# Nanobody design against a Legionella GNAT acetyltransferase

The target is a GNAT family acetyltransferase from Legionella, possibly one domain of it.

Target sequence: MITLREPSAQDETVFISTMKNSRDIHFPFITAPCTSEEFQAYLSRSRQESEQYYIAWNNNQHIIGVFNISGIIRGSFKSAYLGYYASAECLGKGLMSKTLKLVLKEIFTTLELHRIEANIQPTNTASIQLATKNGFIKEGFSPRYLKINGIWQDHFRFALTFEDWLARQLPSSPPKGEDQTTYPIVIENQTFALRSQKRSL

Starting nanobody, the first parent sequence: EVQLQASGGGLVQPGGSLRLSCAASGIIRRISSYSWYRQAPGKQREVVATIVPALGEKYQDSVEGRFTISRDMAKNTVYLQMNSLKPEDTAVYFCNAKTSVGPGLEYWGQGTQVTVSS

Predicted complex (target, then binder):
Amino acid sequence: MITLREPSAQDETVFISTMKNSRDIHFPFITAPCTSEEFQAYLSRSRQESEQYYIAWNNNQHIIGVFNISGIIRGSFKSAYLGYYASAECLGKGLMSKTLKLVLKEIFTTLELHRIEANIQPTNTASIQLATKNGFIKEGFSPRYLKINGIWQDHFRFALTFEDWLARQLPSSPPKGEDQTTYPIVIENQTFALRSQKRSL
Amino acid sequence: EVQLQASGGGLVQPGGSLRLSCAASGIIRRISSYSWYRQAPGKQREVVATIVPALGEKYQDSVEGRFTISRDMAKNTVYLQMNSLKPEDTAVYFCNAKTSVGPGLEYWGQGTQVTVSS
Repeated sequence: MITLREPSAQDETVFISTMKNSRDIHFPFITAPCTSEEFQAYLSRSRQESEQYYIAWNNNQHIIGVFNISGIIRGSFKSAYLGYYASAECLGKGLMSKTLKLVLKEIFTTLELHRIEANIQPTNTASIQLATKNGFIKEGFSPRYLKINGIWQDHFRFALTFEDWLARQLPSSPPKGEDQTTYPIVIENQTFALRSQKRSL
Repeated sequence: EVQLQASGGGLVQPGGSLRLSCAASGIIRRISSYSWYRQAPGKQREVVATIVPALGEKYQDSVEGRFTISRDMAKNTVYLQMNSLKPEDTAVYFCNAKTSVGPGLEYWGQGTQVTVSS
């Protein structure tokens, strides 16, 4: 079982230990908080209205990974940016992909966003595969997009919209054509009847 | 922390209508669903209707077509419109909000009595 939680002051020791032990899989793409000062800054940022951060935990109270939604803008934009990084000790078991599915549900339902972007360095094959596996579509290439370790790095722009995410929740076979106002979707072992009213804030 | 307040119950004849309201005391953040539950005397509490932001509504079979759950985000209020009421709808009705993350995952309102009798 995977538990999503917002960052908390009580997470500091486990978070820092986990991220120090994960430096080899993060290099050179990201630098996670690895000191008390860095964790406290991360925690402070998590409280801003434009931010929604998640730490994912397994049943043994180990961190699976971190998923940070940043730069949330509402109104006609209804979009944000997604960053993520795994823990080394939980790597290789499909847990990041399972967790991203839970995070996408949060993005498109609880947060009511229309679109989410993930900007990924071209050589970060693992992150590209994770995004692509979960329905993100490559939209473009952004030269010198973000400064990482002192250098402006190129990024691929990946994105996923609510409509494309929702389509992936539908059965692969078309439903029978009798119920014209709803169709089933399954999220977390529950079936919902999606109605045709949408897009109101 | 979020506090819920349910109201709008009462005595009504079969075939009548009532609208229940559930107001939240704070800013609604990260709420993953709102639900109405009911509990008749001697029965277990059961879910009647659920609304999930962006996805829509789900109803217990016995109330589908008669009950409508809705929300007004400006007022932080969730409603249950109950039409064509039957004696078997008699129960205490509770509103519920679930949050998507954190230790306080679920919040309940005080119940409001609905009695349908001739």

The structures here are computed, and each verdict on binding comes from scoring those predicted interfaces, not from a laboratory measurement.

## 1. P53F

The first mutation, P53F, fell in CDR2 of the nanobody (numbered sequentially along the chain, as is the target), and the calculation disfavored it. In the parent sequence, Pro53 packed against the target's Glu112. The mutant gave no reliable placement for Phe53, so no new contacts could be read. A plausible reason is that a large aromatic ring suited an acidic neighbor poorly. The parent sequence stayed in place.

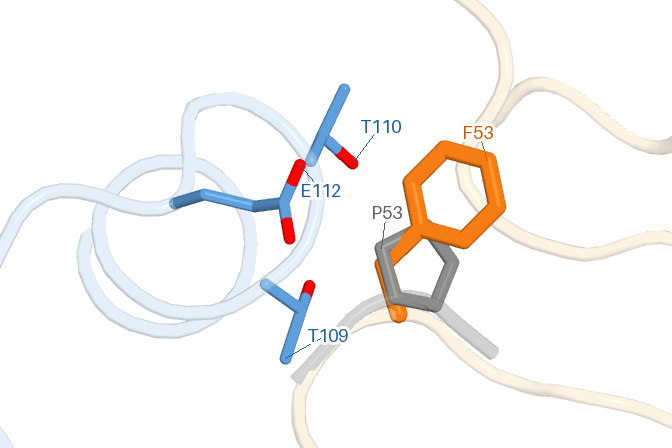
Close-up of P53F, with the old side chain in gray, the new one in orange and the target's Thr109, Thr110 and Glu112 in blue. Here and below, any dashes link polar atoms that lie close in one sampled model; some don't hold up in repeat predictions, and the text doesn't count them.

## 2. S32D

With S32D, in CDR1, the mutant was much less likely to bind, by the model. The parent's Ser32 had only a marginal contact with the target's Thr110, and Asp32 could not be placed with confidence. The target carries Glu106 and Glu112 on the same helix as Thr110, so an added negative charge may have been repelled. The mutation was dropped.

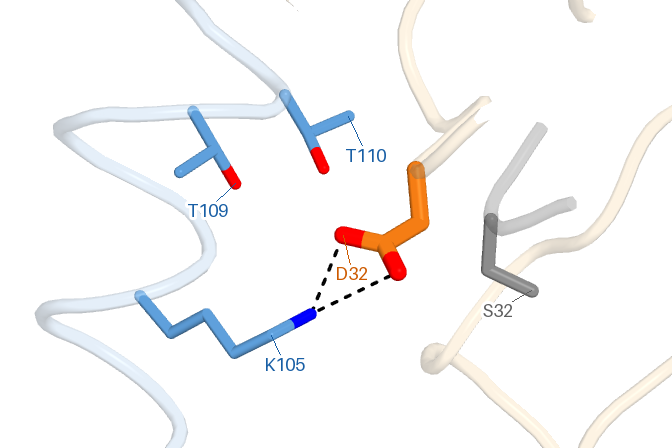
Close-up of S32D, with the target's Lys105, Thr109 and Thr110.

## 3. S100K

S100K, in CDR3, was predicted to bind more weakly than the parent sequence. Ser100 had hydrogen-bonded to the target's Glu106 and packed on its Thr110; the model gave no dependable position for Lys100. A positive charge might have been expected to suit Glu106, and the contacts do not explain why it failed to help. Ser100 was kept.

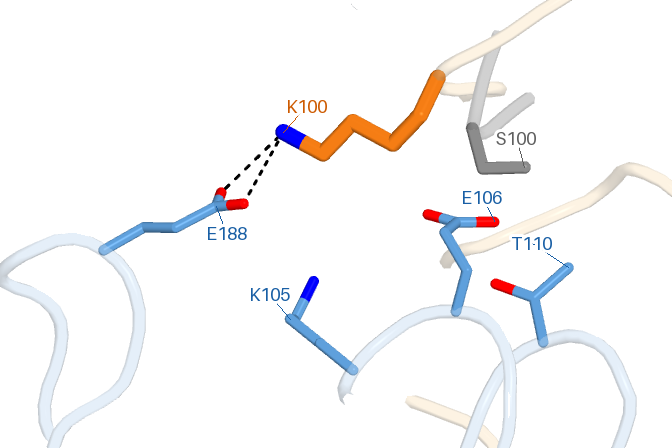
Close-up of S100K, with the target's Lys105, Glu106, Thr110 and Glu188.

## 4. P53T and G102V

This mutant combined P53T in CDR2 with G102V in CDR3, and its modelled interface deteriorated sharply. Pro53 had packed on the target's Glu112, while Gly102 lay at the edge of contact with the target's Leu4 and Arg5. Neither replacement was placed reliably. Valine's extra bulk at a spot occupied by glycine may have contributed, but the pair cannot be separated. Neither mutation was carried forward.

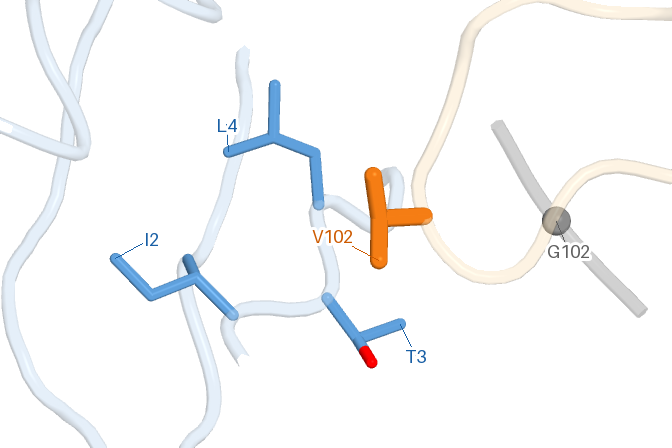
Close-up of G102V laid onto the earlier design's pose, with the target's Ile2, Thr3 and Leu4.

## 5. A54D and S100L

A54D in CDR2 and S100L in CDR3 were made together, and the calculation strongly disfavored the result. Ala54 had packed on the target's Phe162, and Ser100 had hydrogen-bonded to Glu106 and packed on Thr110. The model was unsure of both new side chains. Asp54 would bring charge toward an aromatic ring, and Leu100 has no polar side chain to offer Glu106; either could have hurt. The parent sequence was unchanged.

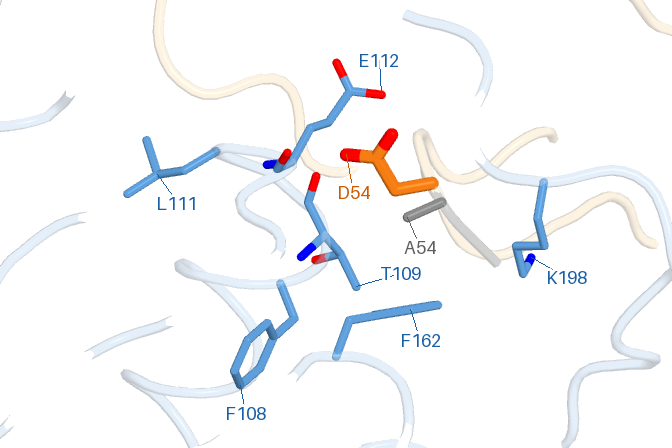
Close-up of A54D laid onto the earlier design's pose, with the target's Phe108, Thr109, Leu111, Glu112, Phe162 and Lys198.

## 6. R30K and S100N

Made together, R30K in CDR1 and S100N in CDR3 gave a mutant predicted to bind more tightly, and it became the parent sequence. Arg30 had hydrogen-bonded to and packed on the target's Gln52; Lys30 instead packed on Glu6 and formed a salt bridge with it. Asn100 kept the hydrogen bond to Glu106 but lost the packing on Thr110. Val101 also gained packing on the target's Arg5, although the nanobody's Arg29 now sat near the target's Arg74, a like charge. The new salt bridge may have helped, but the credit belongs to the pair.

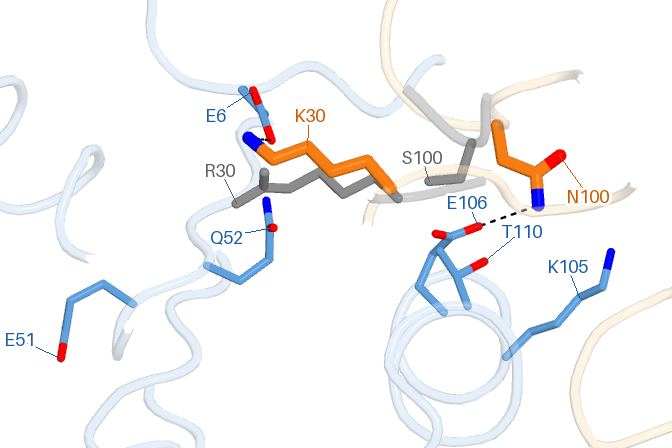
Close-up of R30K and S100N, with the target's Glu6, Glu51, Gln52, Lys105, Glu106 and Thr110.

## 7. R29Y and L55M

The next mutant carried R29Y in CDR1 and L55M in CDR2, and was less likely to bind, by the model. Tyr29 packed on the target's Glu6 and removed the like charge near Arg74. Met55 kept its packing on Ile185 and Ile187 but exchanged Thr109 and Trp165 for Phe162 and Leu166. The pose shifted: Lys30 lost Glu6 and packed on Thr110, Ala54 moved from Phe162 to Thr109, and Asn100 gained packing on Lys105. With so many contacts traded, they do not single out a cause. Both mutations were discarded.

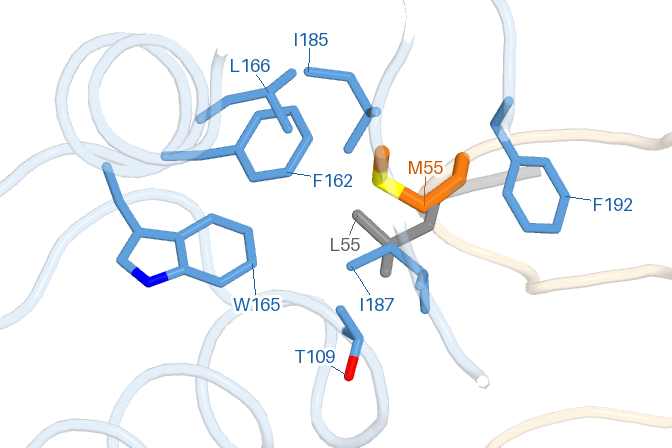
Close-up of L55M, with the target's Thr109, Phe162, Trp165, Leu166, Ile185, Ile187 and Phe192.

## 8. V52G and N100D

V52G in CDR2 was paired with N100D in CDR3, and the mutant was predicted to bind far more weakly. Val52 had packed on the target's Thr109 and Phe192, and Asn100 had hydrogen-bonded to Glu106. Neither new residue had a trustworthy position. Glycine has no side chain to replace valine's greasy contact, and aspartate brings a negative charge toward Glu106, so both changes are suspects. The parent sequence stood.

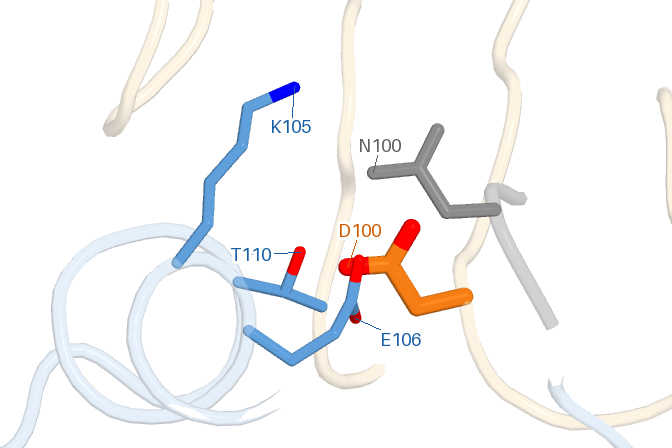
Close-up of N100D laid onto the earlier design's pose, with the target's Lys105, Glu106 and Thr110.

## 9. V101W and G102Q

For V101W and G102Q, neighbors in CDR3, the modelled interface deteriorated badly. Val101 had packed on the target's Leu4, Arg5, Tyr54 and Glu106, while the backbone of Gly102 had hydrogen-bonded to the backbone of Leu4. The prediction left both replacements without a firm position. Two much larger side chains may have been too bulky here, though their effects cannot be divided. Val101 and Gly102 were retained.

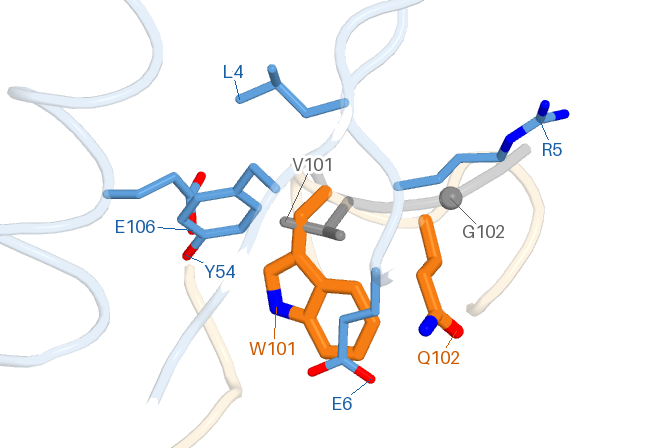
Close-up of V101W and G102Q, with the target's Leu4, Arg5, Glu6, Tyr54 and Glu106.

## 10. N100R

N100R, in CDR3, was neither favored nor disfavored by the calculation: it came out about level with the parent sequence. Asn100's hydrogen bond to the target's Glu106 gave way to salt bridges with Glu106 and Glu188, plus packing on Lys105. The gain in opposite-charge pairing may have been offset by placing arginine beside a lysine. The mutation was not adopted, and Asn100 remained.

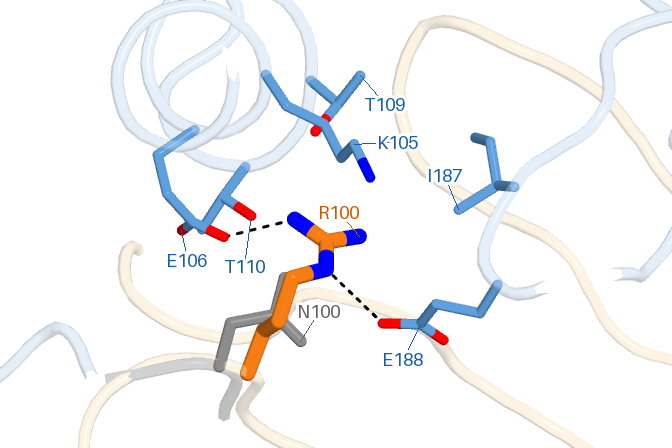
Close-up of N100R, with the target's Lys105, Glu106, Thr109, Thr110, Ile187 and Glu188.

## 11. G56L

G56L, in CDR2, was disfavored by the calculation. Gly56 had only grazed the target's Phe192 and Ala193, whereas Leu56 packed on Phe192 and Leu194. Elsewhere, Ser32 gained a hydrogen bond to Thr110, and Leu55 gained packing on Lys198 but lost Thr109, Trp165 and Ile187. The new greasy contacts probably did not repay those lost by Leu55. Gly56 was kept.

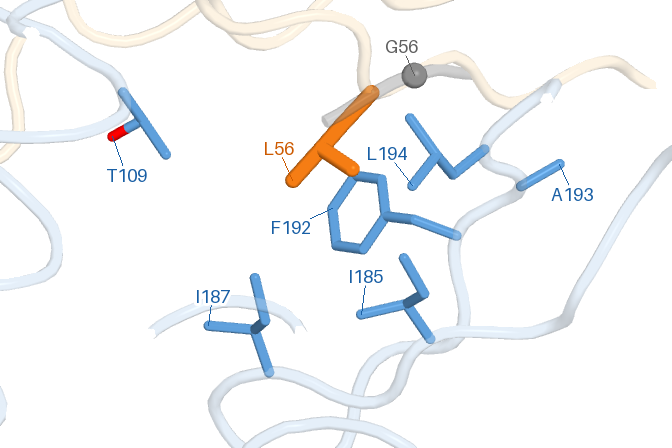
Close-up of G56L, with the target's Thr109, Ile185, Ile187, Phe192, Ala193 and Leu194.

## 12. R29P

R29P, in CDR1, made the mutant more likely to bind, by the model, and it became the new parent sequence. Arg29 had sat near the target's Arg74, while Pro29 made no lasting contact with the target. Lys30 lost its packing and salt bridge with Glu6 but gained packing on Leu111, and Leu55 lost Trp165. Relief from the like-charge clash is a reasonable explanation. R29Y had removed that clash too, but only alongside L55M, so its own effect is unknown.

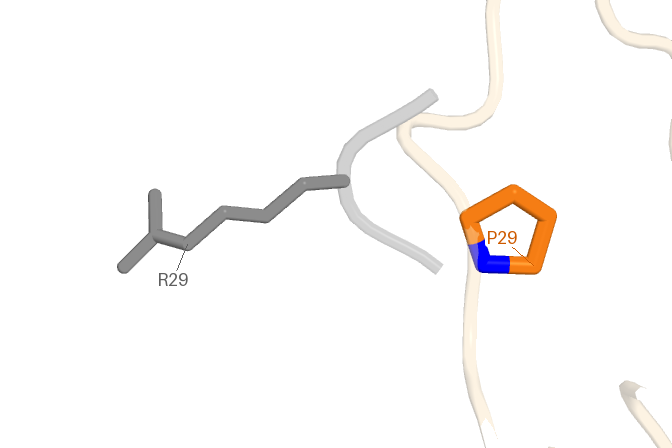
Close-up of R29P, with the old binder laid onto the new pose and no target residue close enough to be drawn.

## 13. G56P

With G56P, in CDR2, the modelled interface improved, and the mutant was adopted as the parent sequence. Gly56 had lain at the fringe of the target's Phe192, Ala193 and Arg195; Pro56 made no stable contact. The pose shifted, costing Val52 its packing on Phe192 and the nanobody's Glu57 its salt bridge with Arg195. The listed contacts therefore do not explain the gain.

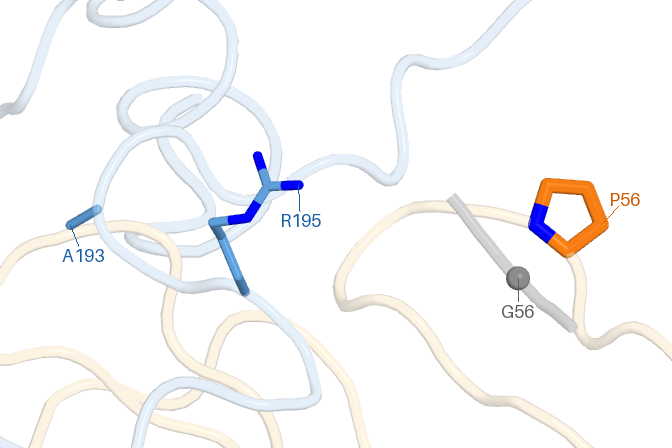
Close-up of G56P, with the target's Ala193 and Arg195.

## 14. P53M

P53M, in CDR2, was predicted to bind more weakly. Met53 retained Pro53's packing on the target's Glu112 and added Thr110, and after a shift in pose Val52 again packed on Phe192. Ser32, however, lost its hydrogen bond to Thr110. That lost polar contact may have outweighed the added packing. Pro53 stayed.

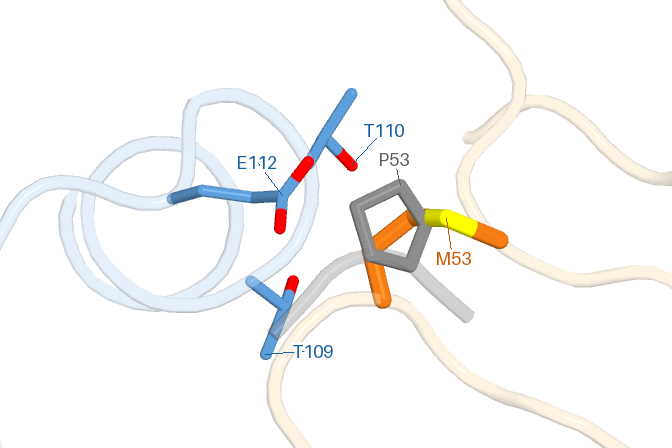
Close-up of P53M, with the target's Thr109, Thr110 and Glu112.

## 15. P53L and V101P

P53L in CDR2 and V101P in CDR3 formed a mutant that was far less likely to bind, by the model. Pro53 had packed on the target's Glu112, and Val101 on Leu4, Arg5, Tyr54 and Glu106. Neither substitute was positioned with confidence. Leucine offers an acidic neighbor no polar partner, which may have counted against it, but the share of each mutation is unknown. The parent sequence was retained.

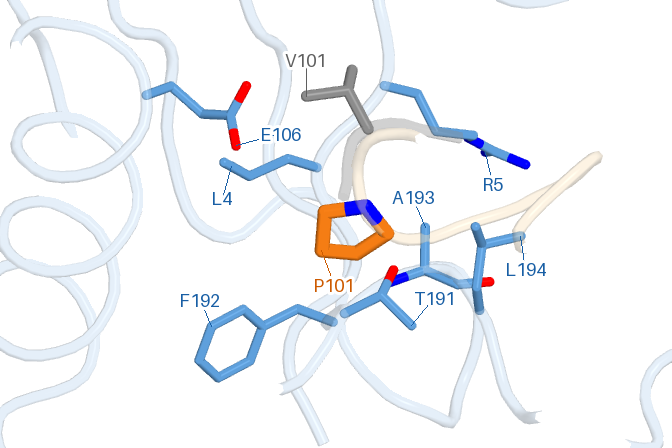
Close-up of V101P laid onto the earlier design's pose, with the target's Leu4, Arg5, Glu106, Thr191, Phe192, Ala193 and Leu194.

## 16. N100D and G102S

N100D and G102S, both in CDR3, were disfavored together by the calculation. Asp100 formed a salt bridge with the target's Lys105 but sat near the like charge of Glu106, where Asn100 had made a hydrogen bond. Ser102 preserved the backbone hydrogen bond to Leu4. Repulsion from Glu106 is the likelier culprit, though G102S was not tested alone. Neither mutation was kept.

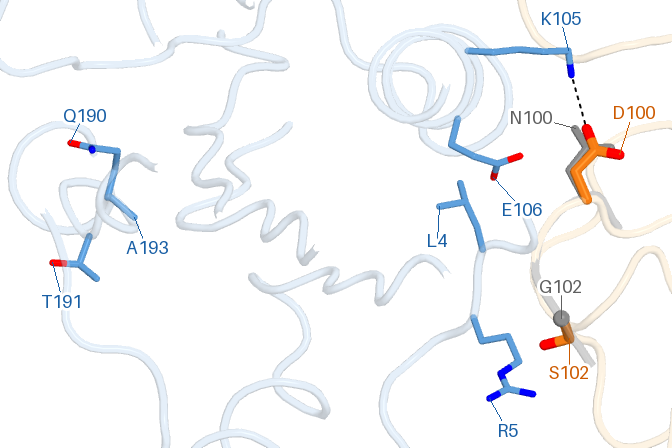
Close-up of N100D and G102S, with the target's Leu4, Arg5, Lys105, Glu106, Gln190, Thr191 and Ala193.

## The best design

The best design was the G56P mutant, which carried R29P, R30K, G56P and S100N relative to the start. It was predicted to bind far more tightly than the starting nanobody, with moderate confidence in its modelled interface.

Final sequence: EVQLQASGGGLVQPGGSLRLSCAASGIIPKISSYSWYRQAPGKQREVVATIVPALPEKYQDSVEGRFTISRDMAKNTVYLQMNSLKPEDTAVYFCNAKTNVGPGLEYWGQGTQVTVSS

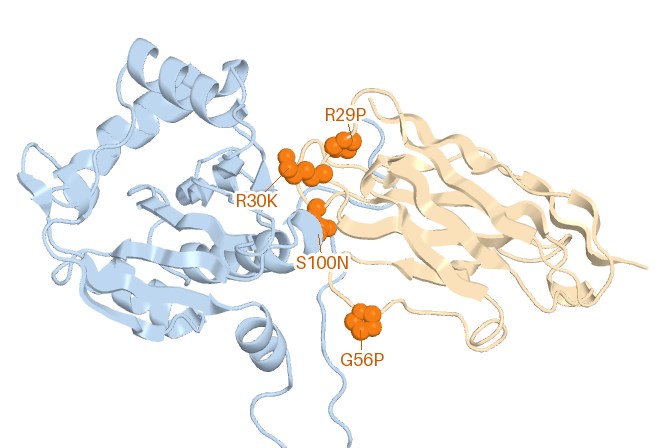
The whole final complex, with the target in pale blue, the binder in pale orange and the side chains that differ from the start as orange spheres.

## What this target wants from a binder

The predictions favor a small, uncharged polar side chain at position 100, facing the target's Glu106. Asparagine served well, arginine was about equal, and lysine was worse when tried in place of the original serine. Aspartate and leucine appeared only in losing pairs. Ser32 also hydrogen-bonded to Glu106 and Thr110 in the final model, and aspartate there was strongly disfavored.

In CDR2, the predictions favor keeping Pro53 against Glu112: phenylalanine and methionine each lost alone, and threonine and leucine lost in pairs. Compact, greasy Val52, Ala54 and Leu55 covered Thr109 and Phe162; changes to them also lost, but always with a partner mutation. At position 56, proline was favored and leucine was not.

In CDR3, Val101 packed on Leu4, Arg5, Tyr54 and Glu106, beside Gly102's backbone bond to Leu4. Every change to either residue came in a losing pair, so keeping both is the cautious choice.

Charge needs care. The predictions favor removing Arg29 from the neighborhood of Arg74 and avoiding new negative charge near Glu106. Lys30 belonged to a winning pair, and its final contacts were with Gln52 and Leu111. Arg71's salt bridge with Glu112 was never tested by mutation, but it is a sensible contact to preserve.